Biochemist: The target is a secreted protein from Pseudonocardiaceae: MRKAIMRGVTTTAVVGSMLALSPQIALAGGNSCYSPTATACNLNASGFPGNDLHVDADVHGSGTGKWGVVINGRLACGETLFDAAAPPQSWTCKFMPAGNVHAYVIGPQGPVSLTVRW

The starting nanobody is: QVKLEESGGGSVQTGGSLRLTCAASGRLLSNYLMGWFRQAPGKEREFVSGINLVFGATGYADSVKGRFTISRDNAKNTVDLQMNSLKPEDTAIYYCAAFRQAIKSGGDPYDDYWGQGTQVTVSS

Here is the predicted structure of the unmutated complex.
Amino acid sequence: MRKAIMRGVTTTAVVGSMLALSPQIALAGGNSCYSPTATACNLNASGFPGNDLHVDADVHGSGTGKWGVVINGRLACGETLFDAAAPPQSWTCKFMPAGNVHAYVIGPQGPVSLTVRW
Amino acid sequence: QVKLEESGGGSVQTGGSLRLTCAASGRLLSNYLMGWFRQAPGKEREFVSGINLVFGATGYADSVKGRFTISRDNAKNTVDLQMNSLKPEDTAIYYCAAFRQAIKSGGDPYDDYWGQGTQVTVSS
């Protein structure tokens, strides 16, 4: 099915090469990071085809959290600032270049979490 | 505060071409896009094309791919939409917009800055 191809078919070989980044054997089109105690985490995901990239982020404490997405060594979306005390939030980055994704989240206090997905 | 001003609209026969220009006054942050939307009578406003101000990455609605080209001129602080092979279905008010590249879920994805619109009419 075309939907399964968009999510499932890009997965297994790509996820295998990204084992150091995710214990979840990441779903097709994405990766996550989580830290219960640190104030930042980052991730890598390969095979992003460009266009829409979905981002979920959360941090804790008071002040400002931020996340950013780097594609092929260049900041491509963000940095996006958000209220650190807010509950988890989601964004869509539009008109993204294709390539290898590196993304990060930083906040005043852990836990911190970040997911990119497509 | 950013203000957007469209120009270049008008009337043309099917198969013709028009070039729209959007001039931005003020400073857009690097996490903003510029682009074009259109609204035909009785229809909802729809996305036409957008361009990333830093990377130059572009996007197009399927209905205009291959016929429309978006470009920017950093020196003039303008964004152009070259519209070729126009069809009666392209008749609409065209709006320039500047909007965040990262659009928050559950928010209005297109509530940043809008121009006044320019009419494009394509006759048979």

Numbering runs sequentially along each chain, with no antibody scheme. How does the nanobody sit?

Structural biologist: The structures and outcomes here are all computational predictions, not measurements. CDR3 runs along a target strand, the backbones of Q101, I103 and S105 pairing with target K94, T92 and S90. Binder A102 rests on target W67, and K104 on Q89 and W91. Binder L33, F47 and F99 gather around F95 in a target loop, while F55 lies against target R74 and A76.

Biochemist: The first trial makes F55→M in CDR2 and S105→I in CDR3. Is that a stronger or weaker candidate?

Structural biologist: Weaker, the prediction says. Binder M55 trades target R74 for L75, perhaps losing a useful stack of ring against arginine. I105 reaches target W91 but lacks serine's side-chain hydrogen bond to S90. The start remains the incumbent, our best design so far.

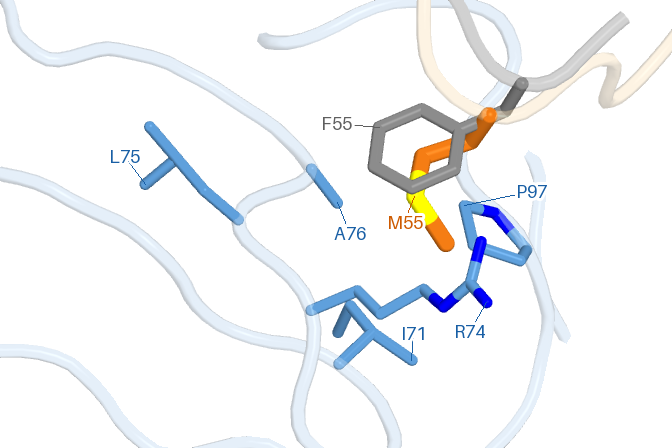
Binder F55→M near target R74, L75 and A76, with the old side chain gray, the new orange and target residues blue. Dashes in these pictures mark polar contacts in a single prediction; a bond that most other predictions lack is treated as absent in the text.

Biochemist: What is the verdict on L33→V in CDR1 with V54→Q in CDR2?

Structural biologist: Tighter predicted binding. Binder V33 still contacts target F95. V54 only grazed target R74, whereas glutamine's amide hydrogen-bonds to the backbone of L75. That bond plausibly helps, though neither substitution is isolated. Both enter the incumbent.

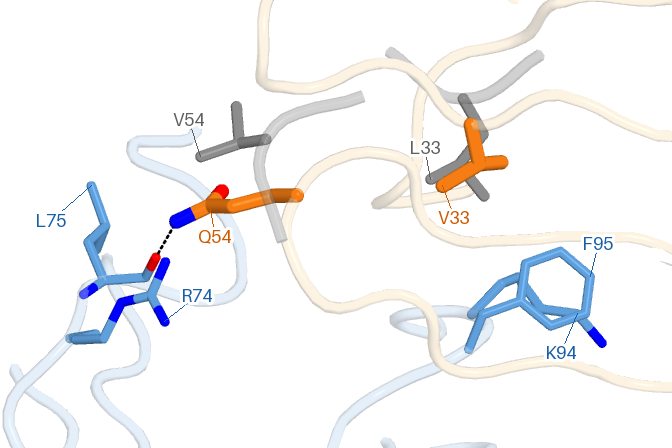
Binder L33→V and V54→Q with target R74, L75 and F95.

Biochemist: How do you rate N31→F and V33→S in CDR1, plus I103→Y in CDR3?

Structural biologist: They hurt badly in the prediction, and no reliable pose emerges. Binder N31 skimmed target G78, V33 met F95, and I103 lay against K94. Lost nonpolar contact or crowding by the new rings could be responsible.

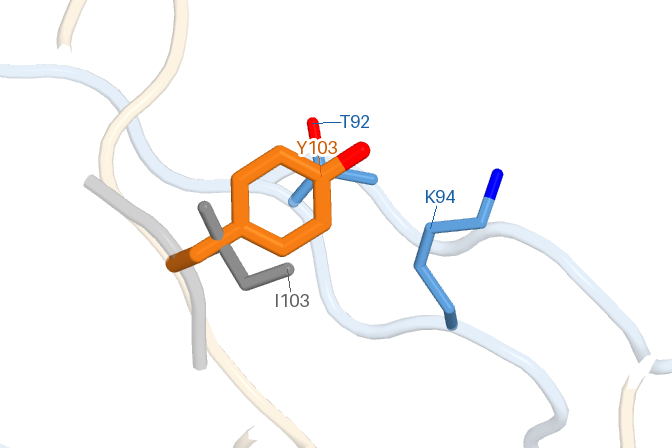
Binder I103→Y beside target T92 and K94.

Biochemist: Is V33→N with the CDR3 substitutions A102→V and K104→P worse than the incumbent?

Structural biologist: Yes, it is predicted to be worse. Binder N33 puts a polar amide against target F95. V102 adds target C77 and W91 to its W67 contact, but P104 cannot keep lysine's hydrogen bond to Q89. Binder Q101 also loses its side-chain bonds to the backbone of target A76 and K94.

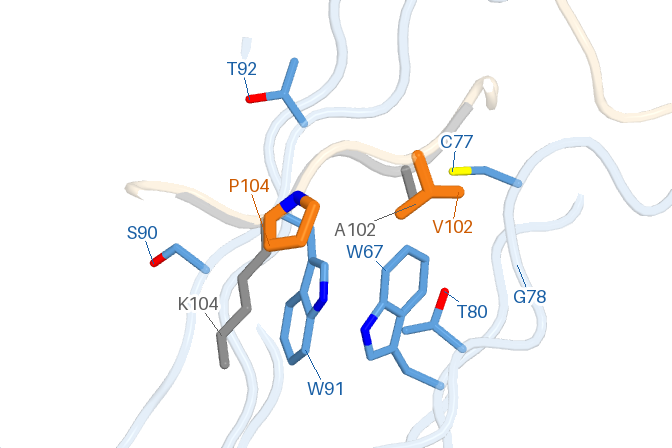
Binder A102→V and K104→P near target W67, C77 and W91.

Biochemist: Would A57→V in CDR2, with Q101→N and S105→R in CDR3, make a stronger or weaker candidate?

Structural biologist: Stronger, it seems. Binder V57 offers target F95 more nonpolar surface than alanine, although F99 loses touch with that ring. The shorter N101 keeps the bond to target A76 and the backbone pairing with K94, exchanging its other K94 contacts for M96. R105 still pairs with target S90. The credit cannot be divided, and all three carry forward.

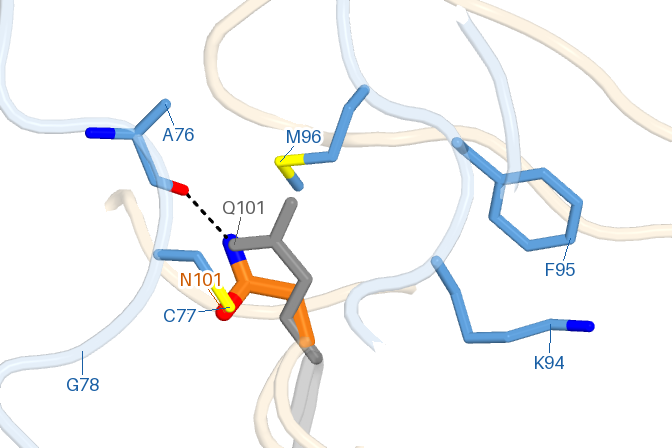
Binder Q101→N among target A76, C77, K94 and M96.

Biochemist: Tighter, looser or the same for R100→S, A102→V and K104→P, all in CDR3?

Structural biologist: About the same, as modelled, so the incumbent stays. Binder position 100 makes no lasting contact either way. V102 again reaches target C77 and W91. P104 gives up target Q89, but binder Y110 gains a hydrogen bond to W91, perhaps compensating. This hints that V33→N hurt earlier, though the background has changed.

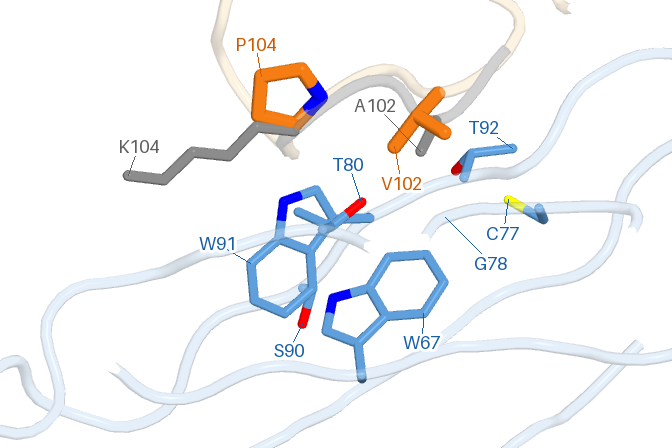
Binder A102→V and K104→P with target W67, S90 and W91.

Biochemist: Do I51→G and N52→T in CDR2, with N101→V, help or hurt?

Structural biologist: They are predicted to hurt greatly. Binder T52 retains asparagine's hydrogen bond to the backbone of target F95, but V101 has no polar group for target A76. Binder position 51 only brushes F95 either way, though glycine might loosen CDR2.

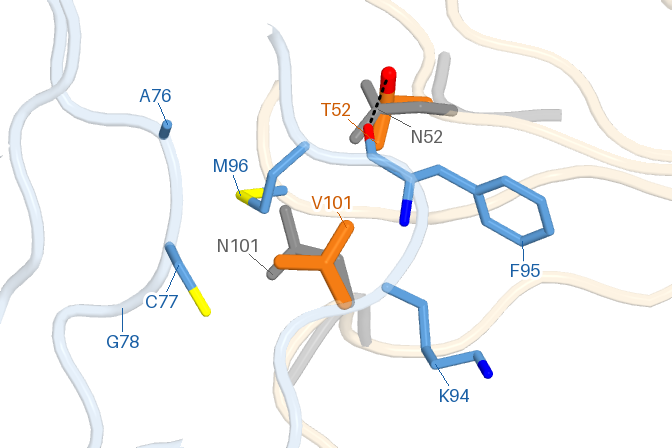
Binder N101→V and N52→T near target A76, K94 and F95.

Biochemist: Is V33→E with G59→F in CDR2 worse than the incumbent?

Structural biologist: Yes, far worse by prediction. Binder E33 places a charge against target F95, probably a poor match. F59, replacing a glycine that hardly made contact, presses on target N51 and F95. Binder F99 regains F95 while V57 loses it, suggesting a crowded site.

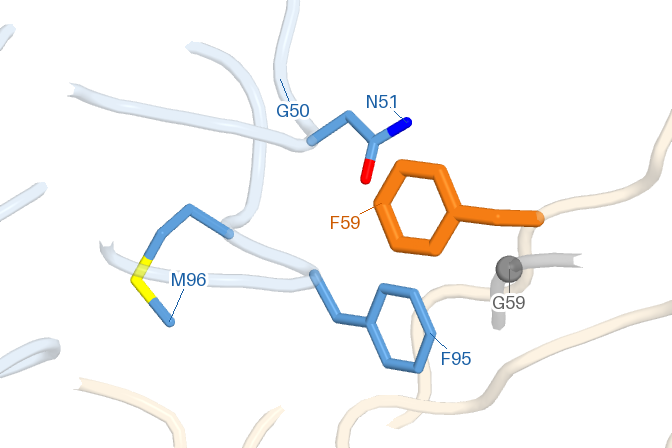
Binder G59→F beside target N51 and F95.

Biochemist: Stronger or weaker with T58→Y in CDR2, I103→N and R105→S?

Structural biologist: Weaker, according to the model. Binder position 58 remains marginal, and positions 103 and 105 keep their backbone pairing. However, N103 no longer rests on target K94; isoleucine may suit the nonpolar stem of that lysine better.

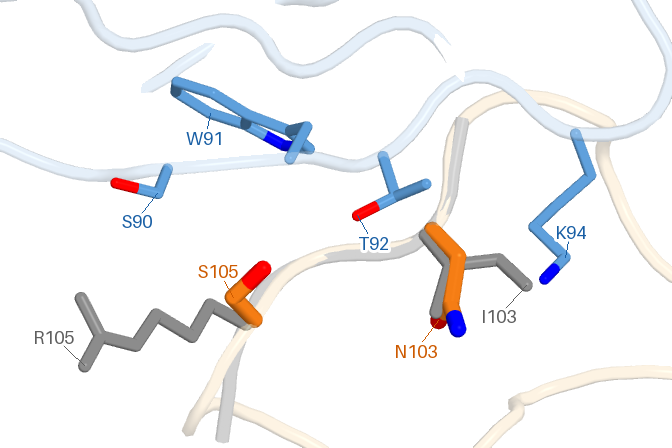
Binder I103→N and R105→S along target S90, T92 and K94.

Biochemist: Your verdict on V33→L, I51→Q and N52→S?

Structural biologist: Much looser, in the prediction. Binder L33 still meets target F95, while Q51 loses isoleucine's faint contact. The short S52 scarcely reaches F95 and drops asparagine's hydrogen bond to its backbone, a plausible contributor.

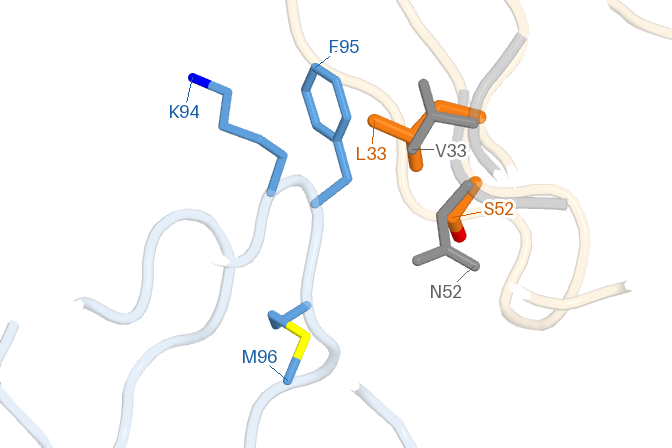
Binder V33→L and N52→S near target F95.

Biochemist: How would you rate G50→Q and F55→L in CDR2, with I103→L?

Structural biologist: They hurt severely, as computed, and the pose moves. Binder Q50 pushes against target F95, which glycine only grazed, and both V33 and N52 lose that residue, so the added bulk may displace it. L55 keeps target R74 but loses A76 and P97. L103 preserves isoleucine's contacts.

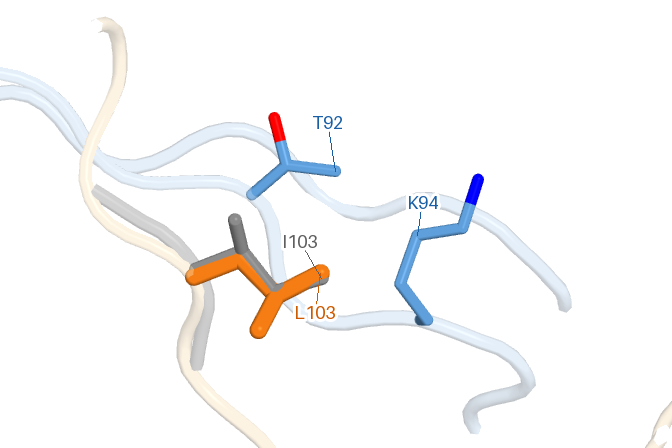
Binder I103→L beside target T92 and K94.

Biochemist: Is V33→P with N52→Y and K104→F worse than the incumbent?

Structural biologist: Yes, it is expected to be far worse, with no dependable pose. Binder V33 and N52 held target F95, and K104 bonded to Q89. Proline could distort CDR1 and tyrosine could crowd F95, but those are guesses.

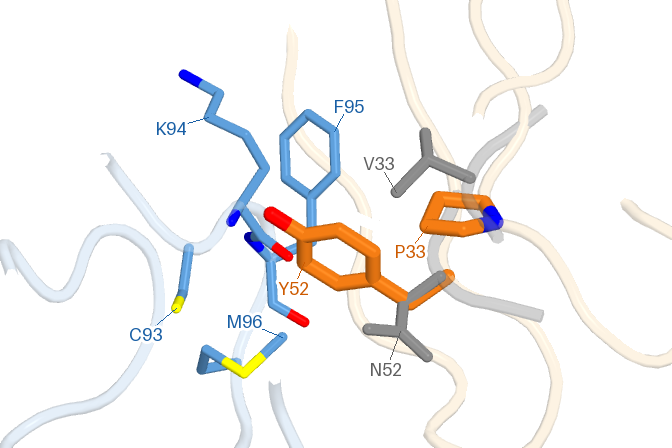
Binder N52→Y and V33→P near target F95, with the variant overlaid on the earlier design's pose.

Biochemist: Would V33→W, T58→Y and K104→I be stronger or weaker?

Structural biologist: Much weaker, it seems, and the model cannot place it confidently. Tryptophan may be too large for valine's spot beside target F95, and isoleucine cannot supply lysine's bond to target Q89. Binder T58 had only fringe contacts.

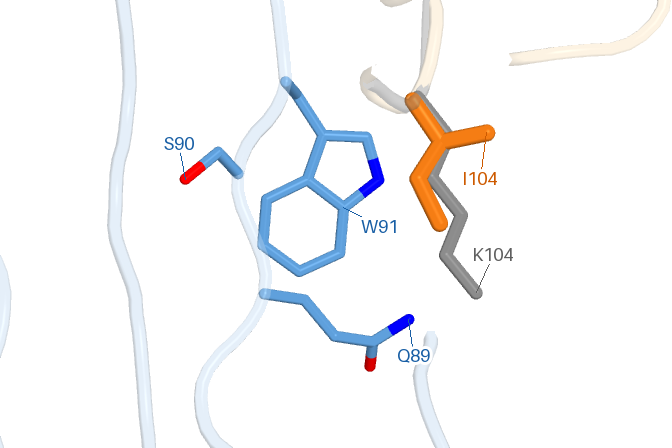
Binder K104→I near target Q89 and W91.

Biochemist: Tighter or looser with A102→V and G107→S in CDR3?

Structural biologist: Neither; predicted binding is about the same, and the incumbent stands. Binder position 107 has no stable target contact. V102 again adds target C77 and W91, while binder N101 loses C77, so the contact may simply change hands.

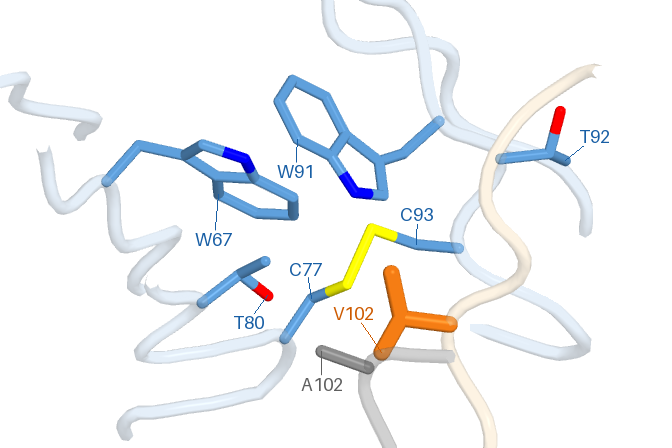
Binder A102→V among target W67, C77 and W91.

Biochemist: Do F55→M, G59→F and K104→H help or hurt?

Structural biologist: They hurt a great deal in the model. Binder H104 preserves lysine's contacts with target Q89 and W91. M55 keeps target R74 this time but loses A76, and F59 again meets F95 as binder V57 loses it. Those two look the likelier causes.

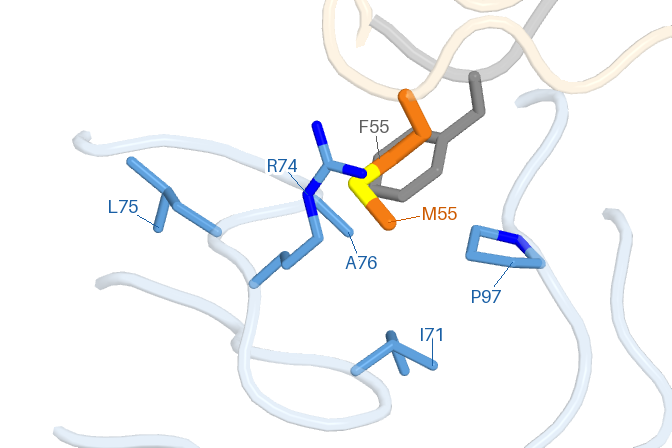
Binder F55→M against target R74, A76 and P97.

Biochemist: Is N52→M with N101→L worse than the incumbent?

Structural biologist: Yes, far worse by prediction, and no trustworthy pose is found. The binder's asparagines bonded to the backbone of target F95 and A76 respectively. Neither nonpolar replacement can do that, which may explain the result.

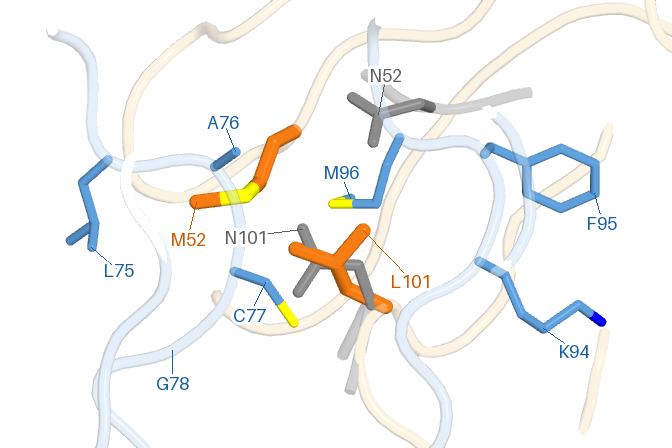
Binder N101→L and N52→M near target A76 and F95.

Biochemist: Which design is best overall?

Structural biologist: The one carrying L33→V, V54→Q, A57→V, Q101→N and S105→R. It is predicted to be far better than the start, with a confidently modelled interface.

Its sequence is: QVKLEESGGGSVQTGGSLRLTCAASGRLLSNYVMGWFRQAPGKEREFVSGINLQFGVTGYADSVKGRFTISRDNAKNTVDLQMNSLKPEDTAIYYCAAFRNAIKRGGDPYDDYWGQGTQVTVSS

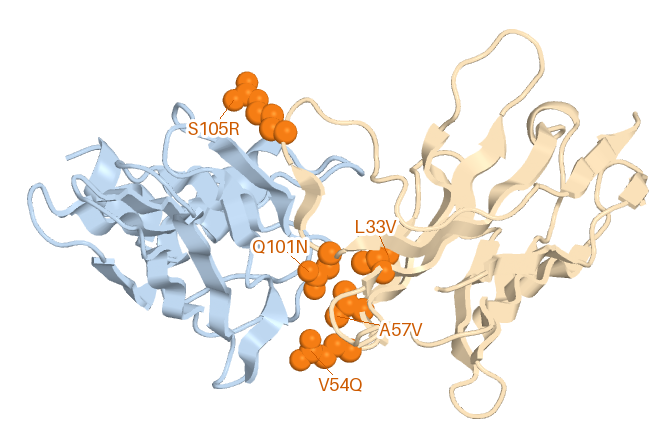
The whole final complex, target pale blue and binder pale orange, with side chains that differ from the start as orange spheres.

Biochemist: What does this target want from a binder?

Structural biologist: Substitutions came in groups, so individual preferences are inferences. The predictions favor surrounding target F95 with binder F47 and compact nonpolar side chains, V33 and V57, while positions 50 and 59 stay glycine. They favor amides at 52, 54 and 101, bonding to the target backbone at F95, L75 and A76, and an aromatic F55 across target R74, A76 and P97.

CDR3 is best left paired with the target backbone at S90, T92 and K94, with a nonpolar I103 against K94 and R105 beside S90. Binder position 102 accepts alanine or valine against target W67, and K104 fits target Q89 and W91, though it appears dispensable. The predictions argue against bulk or charge around target F95, and against stripping the hydrogen-bonding side chains from binder positions 52 and 101.